# A nanobody against a PqqD family protein

Our starting design was a 122-residue nanobody, set against the strands and neighbouring helices of a PqqD family protein from Nocardiopsaceae.

Target sequence: MRTGTPAADTHFVVTDEGAMLLNLATGKFFGLNPTAAAIWTGLAEGTEPAAIAAGLAPSFNVSEERLFADVRRLVETLRGHGLLTDAGDRT

Starting nanobody: QVQLVESGGGLVQAGGSLRLSCAASGRTISNYPVGWFRQAPGKERDIVAAINKNGRVLYYADSVKGRFTISRDNAKNTVYLQMNSLKPEDTAVYYCNAQVIDINTGSEFDSWGQGTQVTVSS

Predicted structure:
Amino acid sequence: MRTGTPAADTHFVVTDEGAMLLNLATGKFFGLNPTAAAIWTGLAEGTEPAAIAAGLAPSFNVSEERLFADVRRLVETLRGHGLLTDAGDRT
Amino acid sequence: QVQLVESGGGLVQAGGSLRLSCAASGRTISNYPVGWFRQAPGKERDIVAAINKNGRVLYYADSVKGRFTISRDNAKNTVYLQMNSLKPEDTAVYYCNAQVIDINTGSEFDSWGQGTQVTVSS
């Protein structure tokens, strides 16, 4: 699974209900629930999708297989909205 | 349907202040984040500031930090942009928008008003 890295124009903010991603280039706001926010954090740190699923599955009381499917779906969605890219400076 | 109306713009000298208002009609915006955007002539629309539904600030552009303050009064269904220490480069049409995309479904809501003109003379 190809994930990419957060796009340079992406702004992440922790909220009471999870997190918010802002695409500063388009001005679009994306709401993330706690699971999606945790997945994003793992992706931003460069953690492999399978490792994200394994690390988070106990915390959310779901199987690794189901959480991995959630990671895959979120990656596709984030790429579709330009929030993940093939390359980028993580600084 | 939500309709957003910007107001409070005008002509002001550099160093001056203005307060913009973003009012909603028809339905409440208290459950949505709200952004202020601006578009100068010949330029693309840029995000200036954003505030979450609970009043926590999500974002300020570097060009306005320390000078602009976004706030909201959910009882009045209104979002504000307090603009201090205005500069000629702040001249633009200012818009508010309550655009939110559900990350799980990808659905979009996009509603732009007419904007309010801010002109800062030197």
């Amino acid at each position: 699974m190809r994930t990419g890295t957060p796009a340079a124009d992406t702004h992440f903010v922790v909220t009471d209900e999870g997190a918010m991603l802002l695409n500063l280039a388009t001005g679009k706001f994306f709401g993330l629930n706690p699971t999606a926010a945790a997945i994003w954090t793992g992706l931003a740190e460069g953690t492999e999708p399978a490792a994200i699923a394994a690390g988070l599955a106990p915390s959310f009381n779901v199987s690794e297989e189901r959480l991995f499917a959630d990671v895959r779906r979120l990656v596709e969605t984030l790429r579709g909205h330009g929030l993940l890219t093939d390359a980028g400076d993580r600084t | 349907q939500v309709q957003l109306v910007e107001s409070g713009g005008g002509l002001v000298q550099a160093g001056g202040s203005l307060r913009l208002s973003c009012a909603a009609s028809g339905r409440t915006i208290s459950n949505y984040p709200v952004g202020w955007f601006r578009q100068a002539p010949g330029k693309e629309r840029d995000i200036v500031a954003a505030i979450n539904k609970n009043g926590r600030v999500l974002y300020y552009a570097d060009s306005v930090k320390g000078r602009f303050t976004i706030s909201r009064d959910n009882a009045k269904n209104t979002v504000y942009l307090q603009m201090n220490s205005l500069k000629p480069e702040d001249t633009a049409v200012y818009y508010c928008n309550a655009q939110v995309i559900d990350i799980n479904t990808g659905s979009e809501f996009d509603s732009w008003g007419q904007g309010t003109q801010v002109t800062v003379s030197s």

Numbering ran sequentially along each chain, without an antibody scheme. The binder's CDR2 lay along the target's His11, Val13, Met20, Leu22 and Leu24, and its Lys53 formed a salt bridge with target Glu17. Binder Pro33, Ile47 and Ala50 gathered around the target's Phe29. In CDR3, Gln99 and Ile101 rested against target Lys28, while Ile103 reached the target's Phe30, Leu32 and helical Leu74, Thr77 and Leu78.

Every structure and outcome here came from computational prediction, and none from a laboratory measurement. Each mutant was made from the running best and compared with it.

## Around the target's Met20 and Phe29

The first mutant combined Arg56→Ser, Leu58→Arg and Val100→Ile, and predicted affinity fell. It could not be placed reliably on the target. Leu58 had lain against the target's Val13 and Met20, a greasy surface that may suit a charge poorly, though any of the edits could have been responsible.

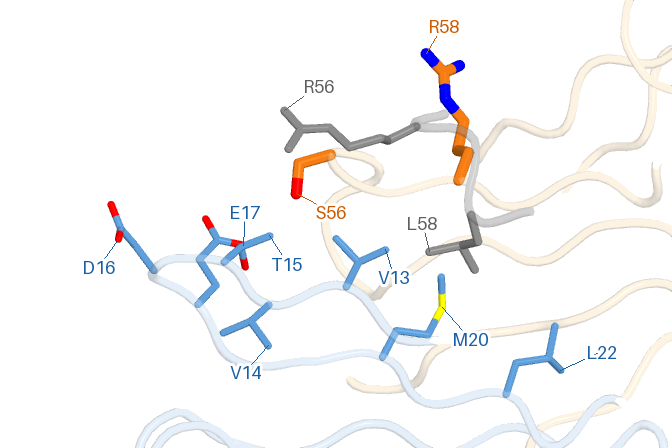
Leu58→Arg and Arg56→Ser near target Val13, Val14 and Met20, with old side chains gray, new ones orange and target residues blue. The close-ups each come from a single predicted structure, whose polar contacts are dashed; the description keeps to bonds found in a majority of the models.

With Pro33→Asn and Asn52→Leu, computed binding went up. Leu52 settled against target Met20, which asparagine had only brushed, while Asn33 let go of Met20 and kept Phe29. Binder Gln99 also gained hydrogen bonds to the backbone of target Gly27 and Phe29, perhaps outweighing a lost backbone bond from binder Ile101. This became the running best.

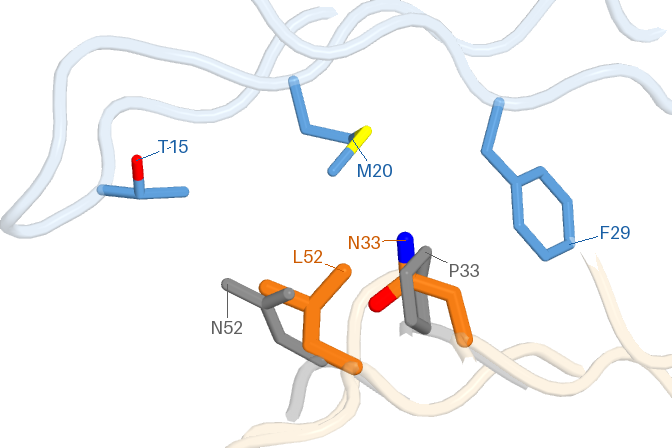
Pro33→Asn and Asn52→Leu beside target Thr15, Met20 and Phe29.

Pairing the reversal Asn33→Pro with Val100→Ile was predicted to weaken binding. Both new side chains touched the target's Met20 and Phe29, and the Lys53 salt bridge formed, but the binder's Gln99 lost its hydrogen bonds. Those bonds may have been worth more than the added hydrophobic contact.

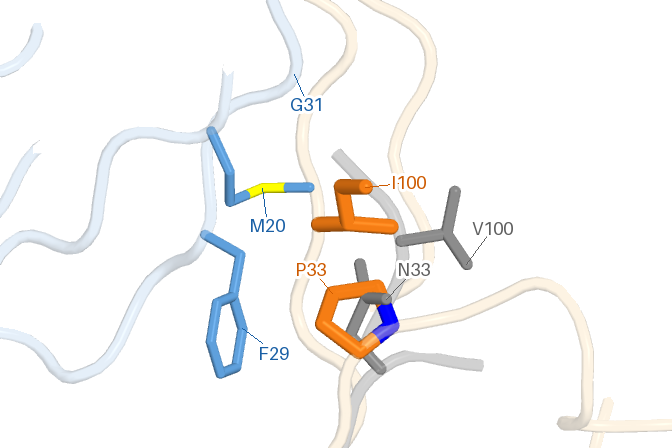
Asn33→Pro and Val100→Ile near target Met20, Phe29 and Gly31.

## CDR2 and the target's strands

Next came Val34→Ile with Tyr59→Asn, and predicted affinity fell sharply. No dependable complex emerged. Val34 had only grazed the target, whereas the Tyr59 ring had covered its His11, Leu22 and Leu24. A small polar amide seemed a poor substitute for that broad surface.

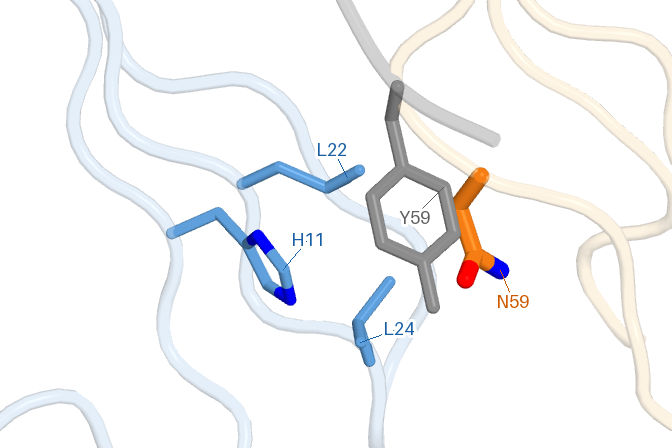
Tyr59→Asn beside target His11, Leu22 and Leu24.

The mutant carrying Leu58→Val and Gln99→Lys was expected to be a weaker binder. The shorter valine scarcely reached target Val13 and Met20, and its backbone no longer bonded to His11. Lysine still touched target Phe29 but lost glutamine's hydrogen bonds, plausibly because it cannot both donate and accept them as an amide does.

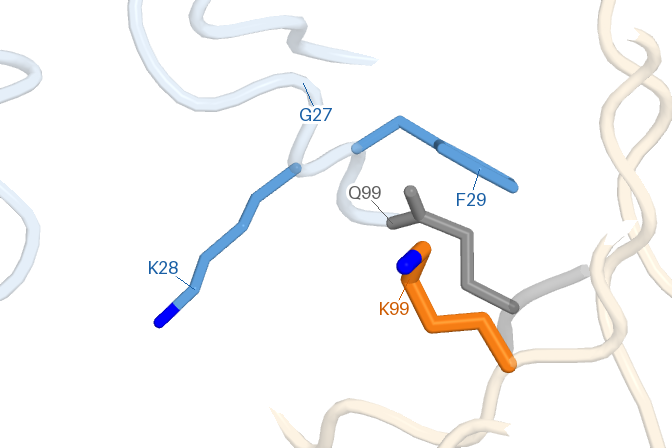
Gln99→Lys beside target Gly27, Lys28 and Phe29.

Leu58→Phe together with Ile101→Arg improved the modelled interface. The larger ring preserved the backbone bond to target His11 and spread across His11, Phe12, Val13, Met20, Leu21 and Leu22. Arg101 kept isoleucine's contacts with target Lys28 and Phe30 and its backbone bond to Gly31. It also put a positive charge near Lys28, whose salt bridge with binder Glu108 disappeared. The wider coverage may have paid for that, and both edits were carried forward.

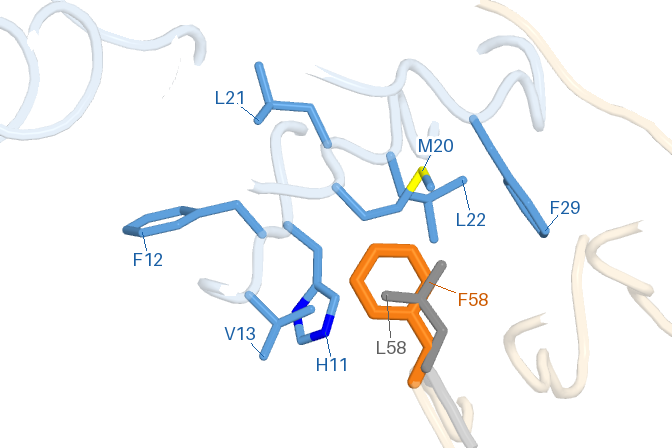
Leu58→Phe among target His11, Phe12, Val13, Met20, Leu21 and Leu22.

Then Leu52→Asn and Phe58→Leu restored two original residues, alongside Asp102→Trp, and computed binding rose again. The reversals gave up some hydrophobic contact, but tryptophan lay against target Gly31 and Leu32, where aspartate had hardly reached. Binder Lys53 regained its salt bridge, and Arg101 no longer crowded the charge of target Lys28. The gain could not be assigned to one edit, and the whole set became the running best.

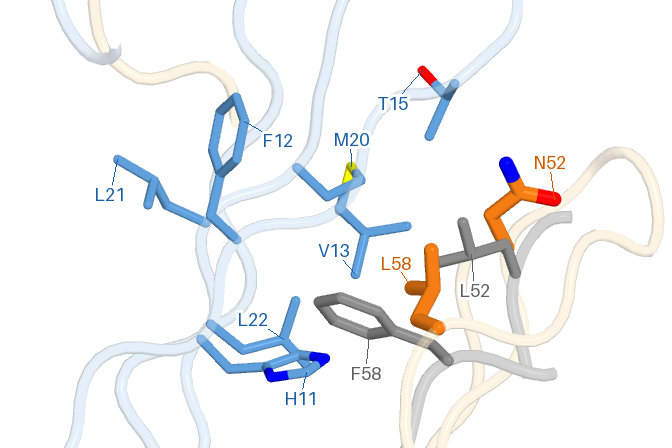
Phe58→Leu and Leu52→Asn near target His11, Val13, Thr15, Met20 and Leu22.

## CDR3 and its neighbours in CDR2

Trp102→Asp with Ile103→Val left predicted affinity about the same. That was despite losing the tryptophan's contacts and isoleucine's reach to target Leu32, Leu74, Thr77 and Leu78. Val103 held its backbone bond to target Gly31, and a new hydrogen bond from binder Asn104 to the target's Asn33 may have compensated. The running best stayed.

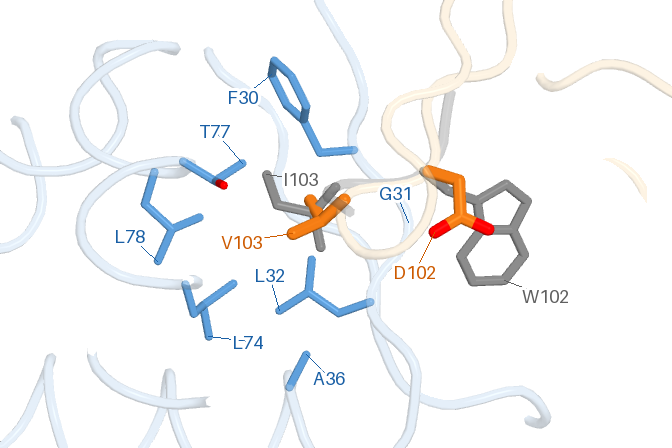
Trp102→Asp and Ile103→Val near target Phe30, Gly31, Leu32, Leu74, Thr77 and Leu78.

For Tyr59→Asn, Arg101→Met and Trp102→Tyr, the modelled interface deteriorated badly. Without a trustworthy placement, the new contacts could not be read. Methionine and tyrosine could in principle have offered nonpolar surface to target Phe30 and Leu32, so suspicion fell on Asn59, shared with an earlier mutant that behaved similarly.

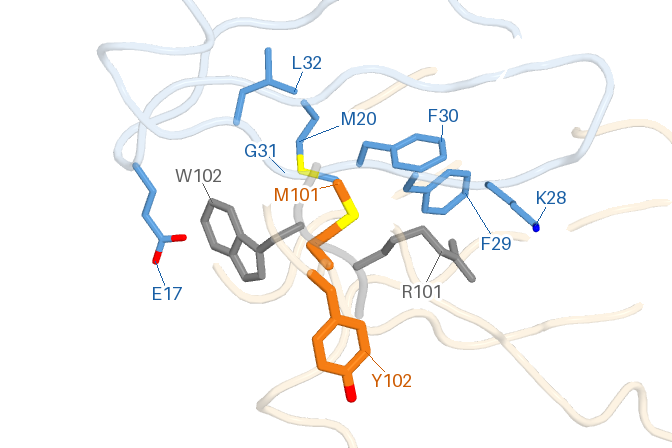
Arg101→Met and Trp102→Tyr, laid onto the running best's pose, near target Lys28, Phe30, Gly31 and Leu32.

A much weaker binder was expected from Lys53→Asp and Tyr59→Thr. Aspartate replaced a positive partner for target Glu17 with a like charge and made no lasting contact. Threonine reached only Leu22 of the target patch that tyrosine had covered. Binder Arg56 and Leu58 also lost their hydrogen bonds, suggesting that CDR2 had loosened more widely.

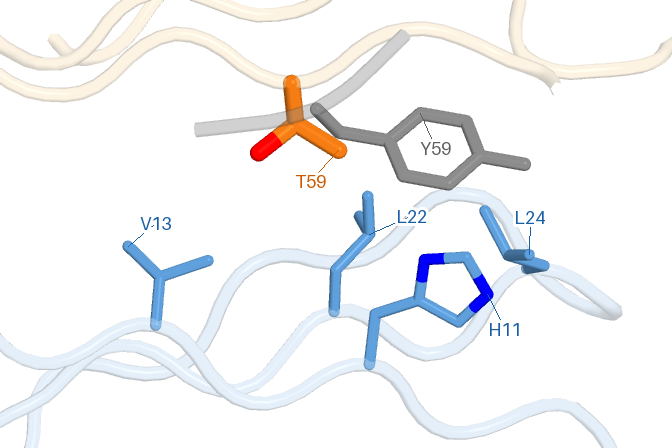
Tyr59→Thr near target His11, Val13, Leu22 and Leu24.

Gln99→Trp with Arg101→Leu sent computed binding steeply down. The binding arrangement was left uncertain. Tryptophan probably could not reproduce the amide's bonds to the backbone of target Gly27 and Phe29, although leucine's share in the result remained unknown.

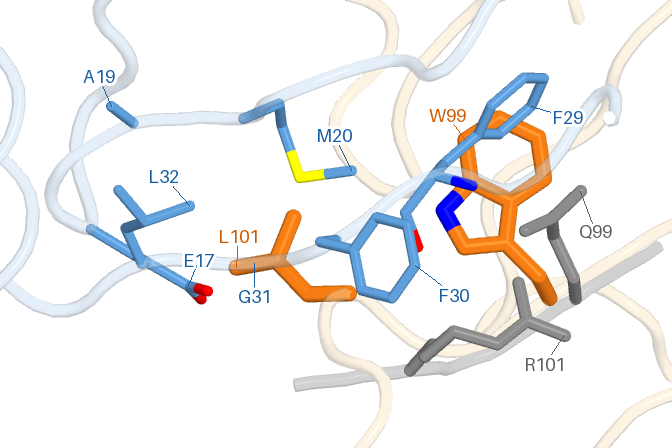
Gln99→Trp and Arg101→Leu, laid onto the running best's pose, near target Met20, Phe29, Phe30 and Gly31.

Leu58→Ile and Tyr59→Phe were predicted to weaken binding greatly. Phenylalanine kept the tyrosine's contacts with target His11, Leu22 and Leu24, but Ile58 lost steady hold of the target, including the backbone bond to His11. Like valine, isoleucine branches close to the backbone, which may fit here less well than leucine or phenylalanine. A role for the missing tyrosine hydroxyl could not be excluded.

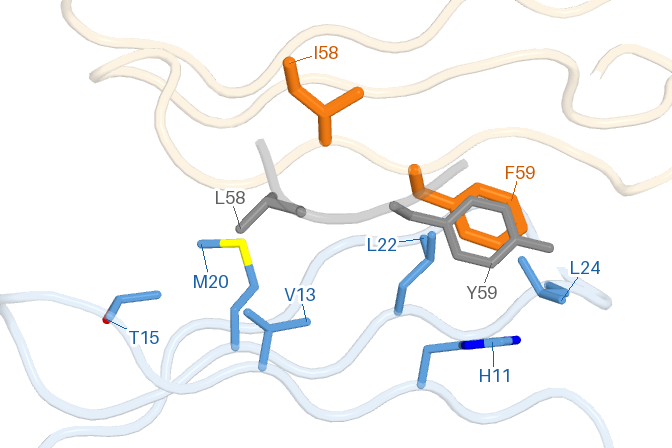
Leu58→Ile and Tyr59→Phe near target His11, Val13, Met20, Leu22 and Leu24.

## Across the face from Phe29 to the helices

With Asn33→Leu, Val34→Met and Ala50→Ile, predicted affinity dropped a long way. Leu33 met target Met20 and Phe29, Ile50 kept alanine's contact with Phe29, and Met34 made no steady contact. Meanwhile, binder Leu58 came away from the target's His11, Met20 and Leu22. Extra bulk at the centre may have pushed CDR2 out of position.

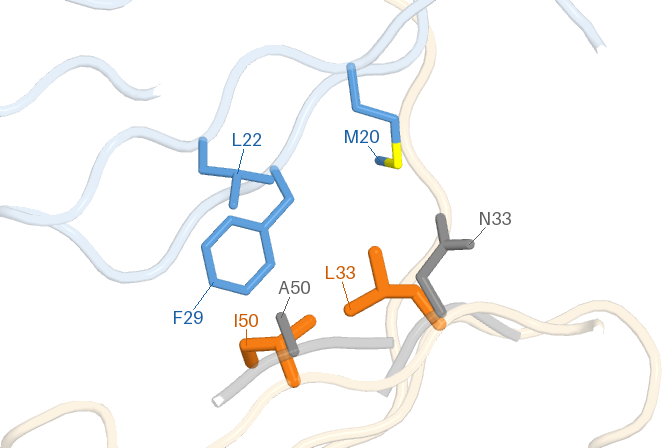
Asn33→Leu and Ala50→Ile beside target Met20, Leu22 and Phe29.

The combination of Gln99→Lys and Arg101→Glu was expected to bind far more weakly. No convincing pose was found. Glutamate might have attracted target Lys28, but any such benefit did not rescue a mutant that again lacked the Gln99 amide.

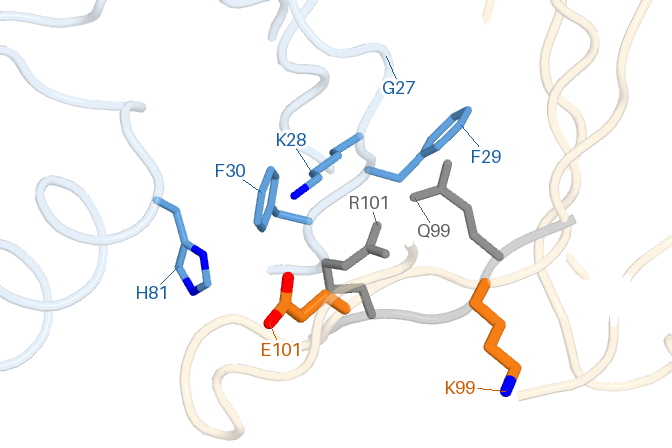
Gln99→Lys and Arg101→Glu near target Gly27, Lys28, Phe29, Phe30 and His81.

Computed binding fell heavily with Tyr59→His and Arg101→Ser. The smaller, more polar histidine ring retained only target Leu24. Serine preserved the backbone bond to target Gly31 but no longer reached Lys28 or Phe30. Lost side-chain coverage at both sites was a likely cause.

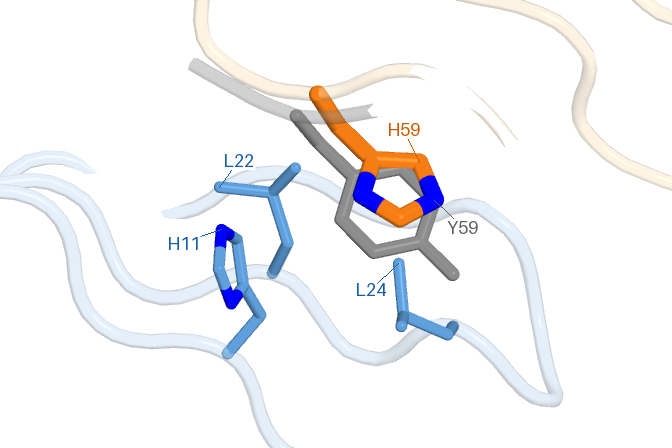
Tyr59→His beside target His11, Leu22 and Leu24.

Under Gly35→Leu, Asn54→Thr and Ile103→Val, the modelled interface deteriorated severely. Leu35 pressed against target Phe29, while the binder's Phe37 and Ile47 lost contact with that ring. Thr54, like asparagine, only skimmed target Glu17, and the Lys53 salt bridge vanished. Val103 kept target Leu74 and the Gly31 backbone bond but shed its other contacts. Since valine had been tolerated in another combination, crowding by Leu35 was a plausible contributor.

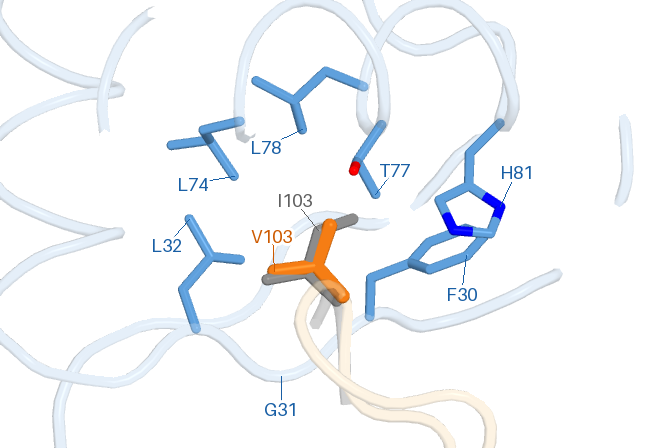
Ile103→Val near target Phe30, Gly31, Leu32, Leu74, Thr77 and Leu78.

## The complete interface

The best design overall came from the mutant that introduced Trp102. It differed from the start by Pro33→Asn, Ile101→Arg and Asp102→Trp, and was expected to be a far stronger binder, with a confidently modelled interface.

Final nanobody: QVQLVESGGGLVQAGGSLRLSCAASGRTISNYNVGWFRQAPGKERDIVAAINKNGRVLYYADSVKGRFTISRDNAKNTVYLQMNSLKPEDTAVYYCNAQVRWINTGSEFDSWGQGTQVTVSS

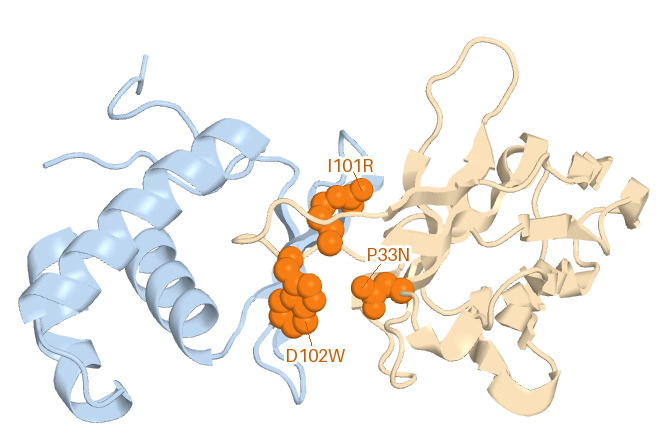
The whole final complex, with the target pale blue, the binder pale orange and side chains that differ from the start as orange spheres.

So what did this target want? Edits always came in groups, so these preferences remained inferences. In CDR2, the predictions favored leucine or phenylalanine at binder position 58, over target Val13 and Met20, with the backbone bonded to His11. They favored tyrosine at 59 across target His11, Leu22 and Leu24, and lysine at 53 opposite Glu17.

In CDR3, they favored glutamine at 99, bonding to the backbone of target Gly27 and Phe29, with asparagine at binder position 33 accompanying that arrangement. Arginine at 101 covered target Lys28 and Phe30, and both it and Ile103 paired backbones with Gly31. Trp102 and Ile103 added hydrophobic contact with target Leu32, and Ile103 with the nearby helix, although one mutant did about as well without either.

The predictions argued against arginine, valine or isoleucine at binder position 58, smaller polar residues at 59, an acid at 53 and replacing Gln99. They also disfavored added bulk at 33, 35 and 50, where small residues seemed to leave room for the target's Phe29 to sit against the binder's Phe37 and Ile47.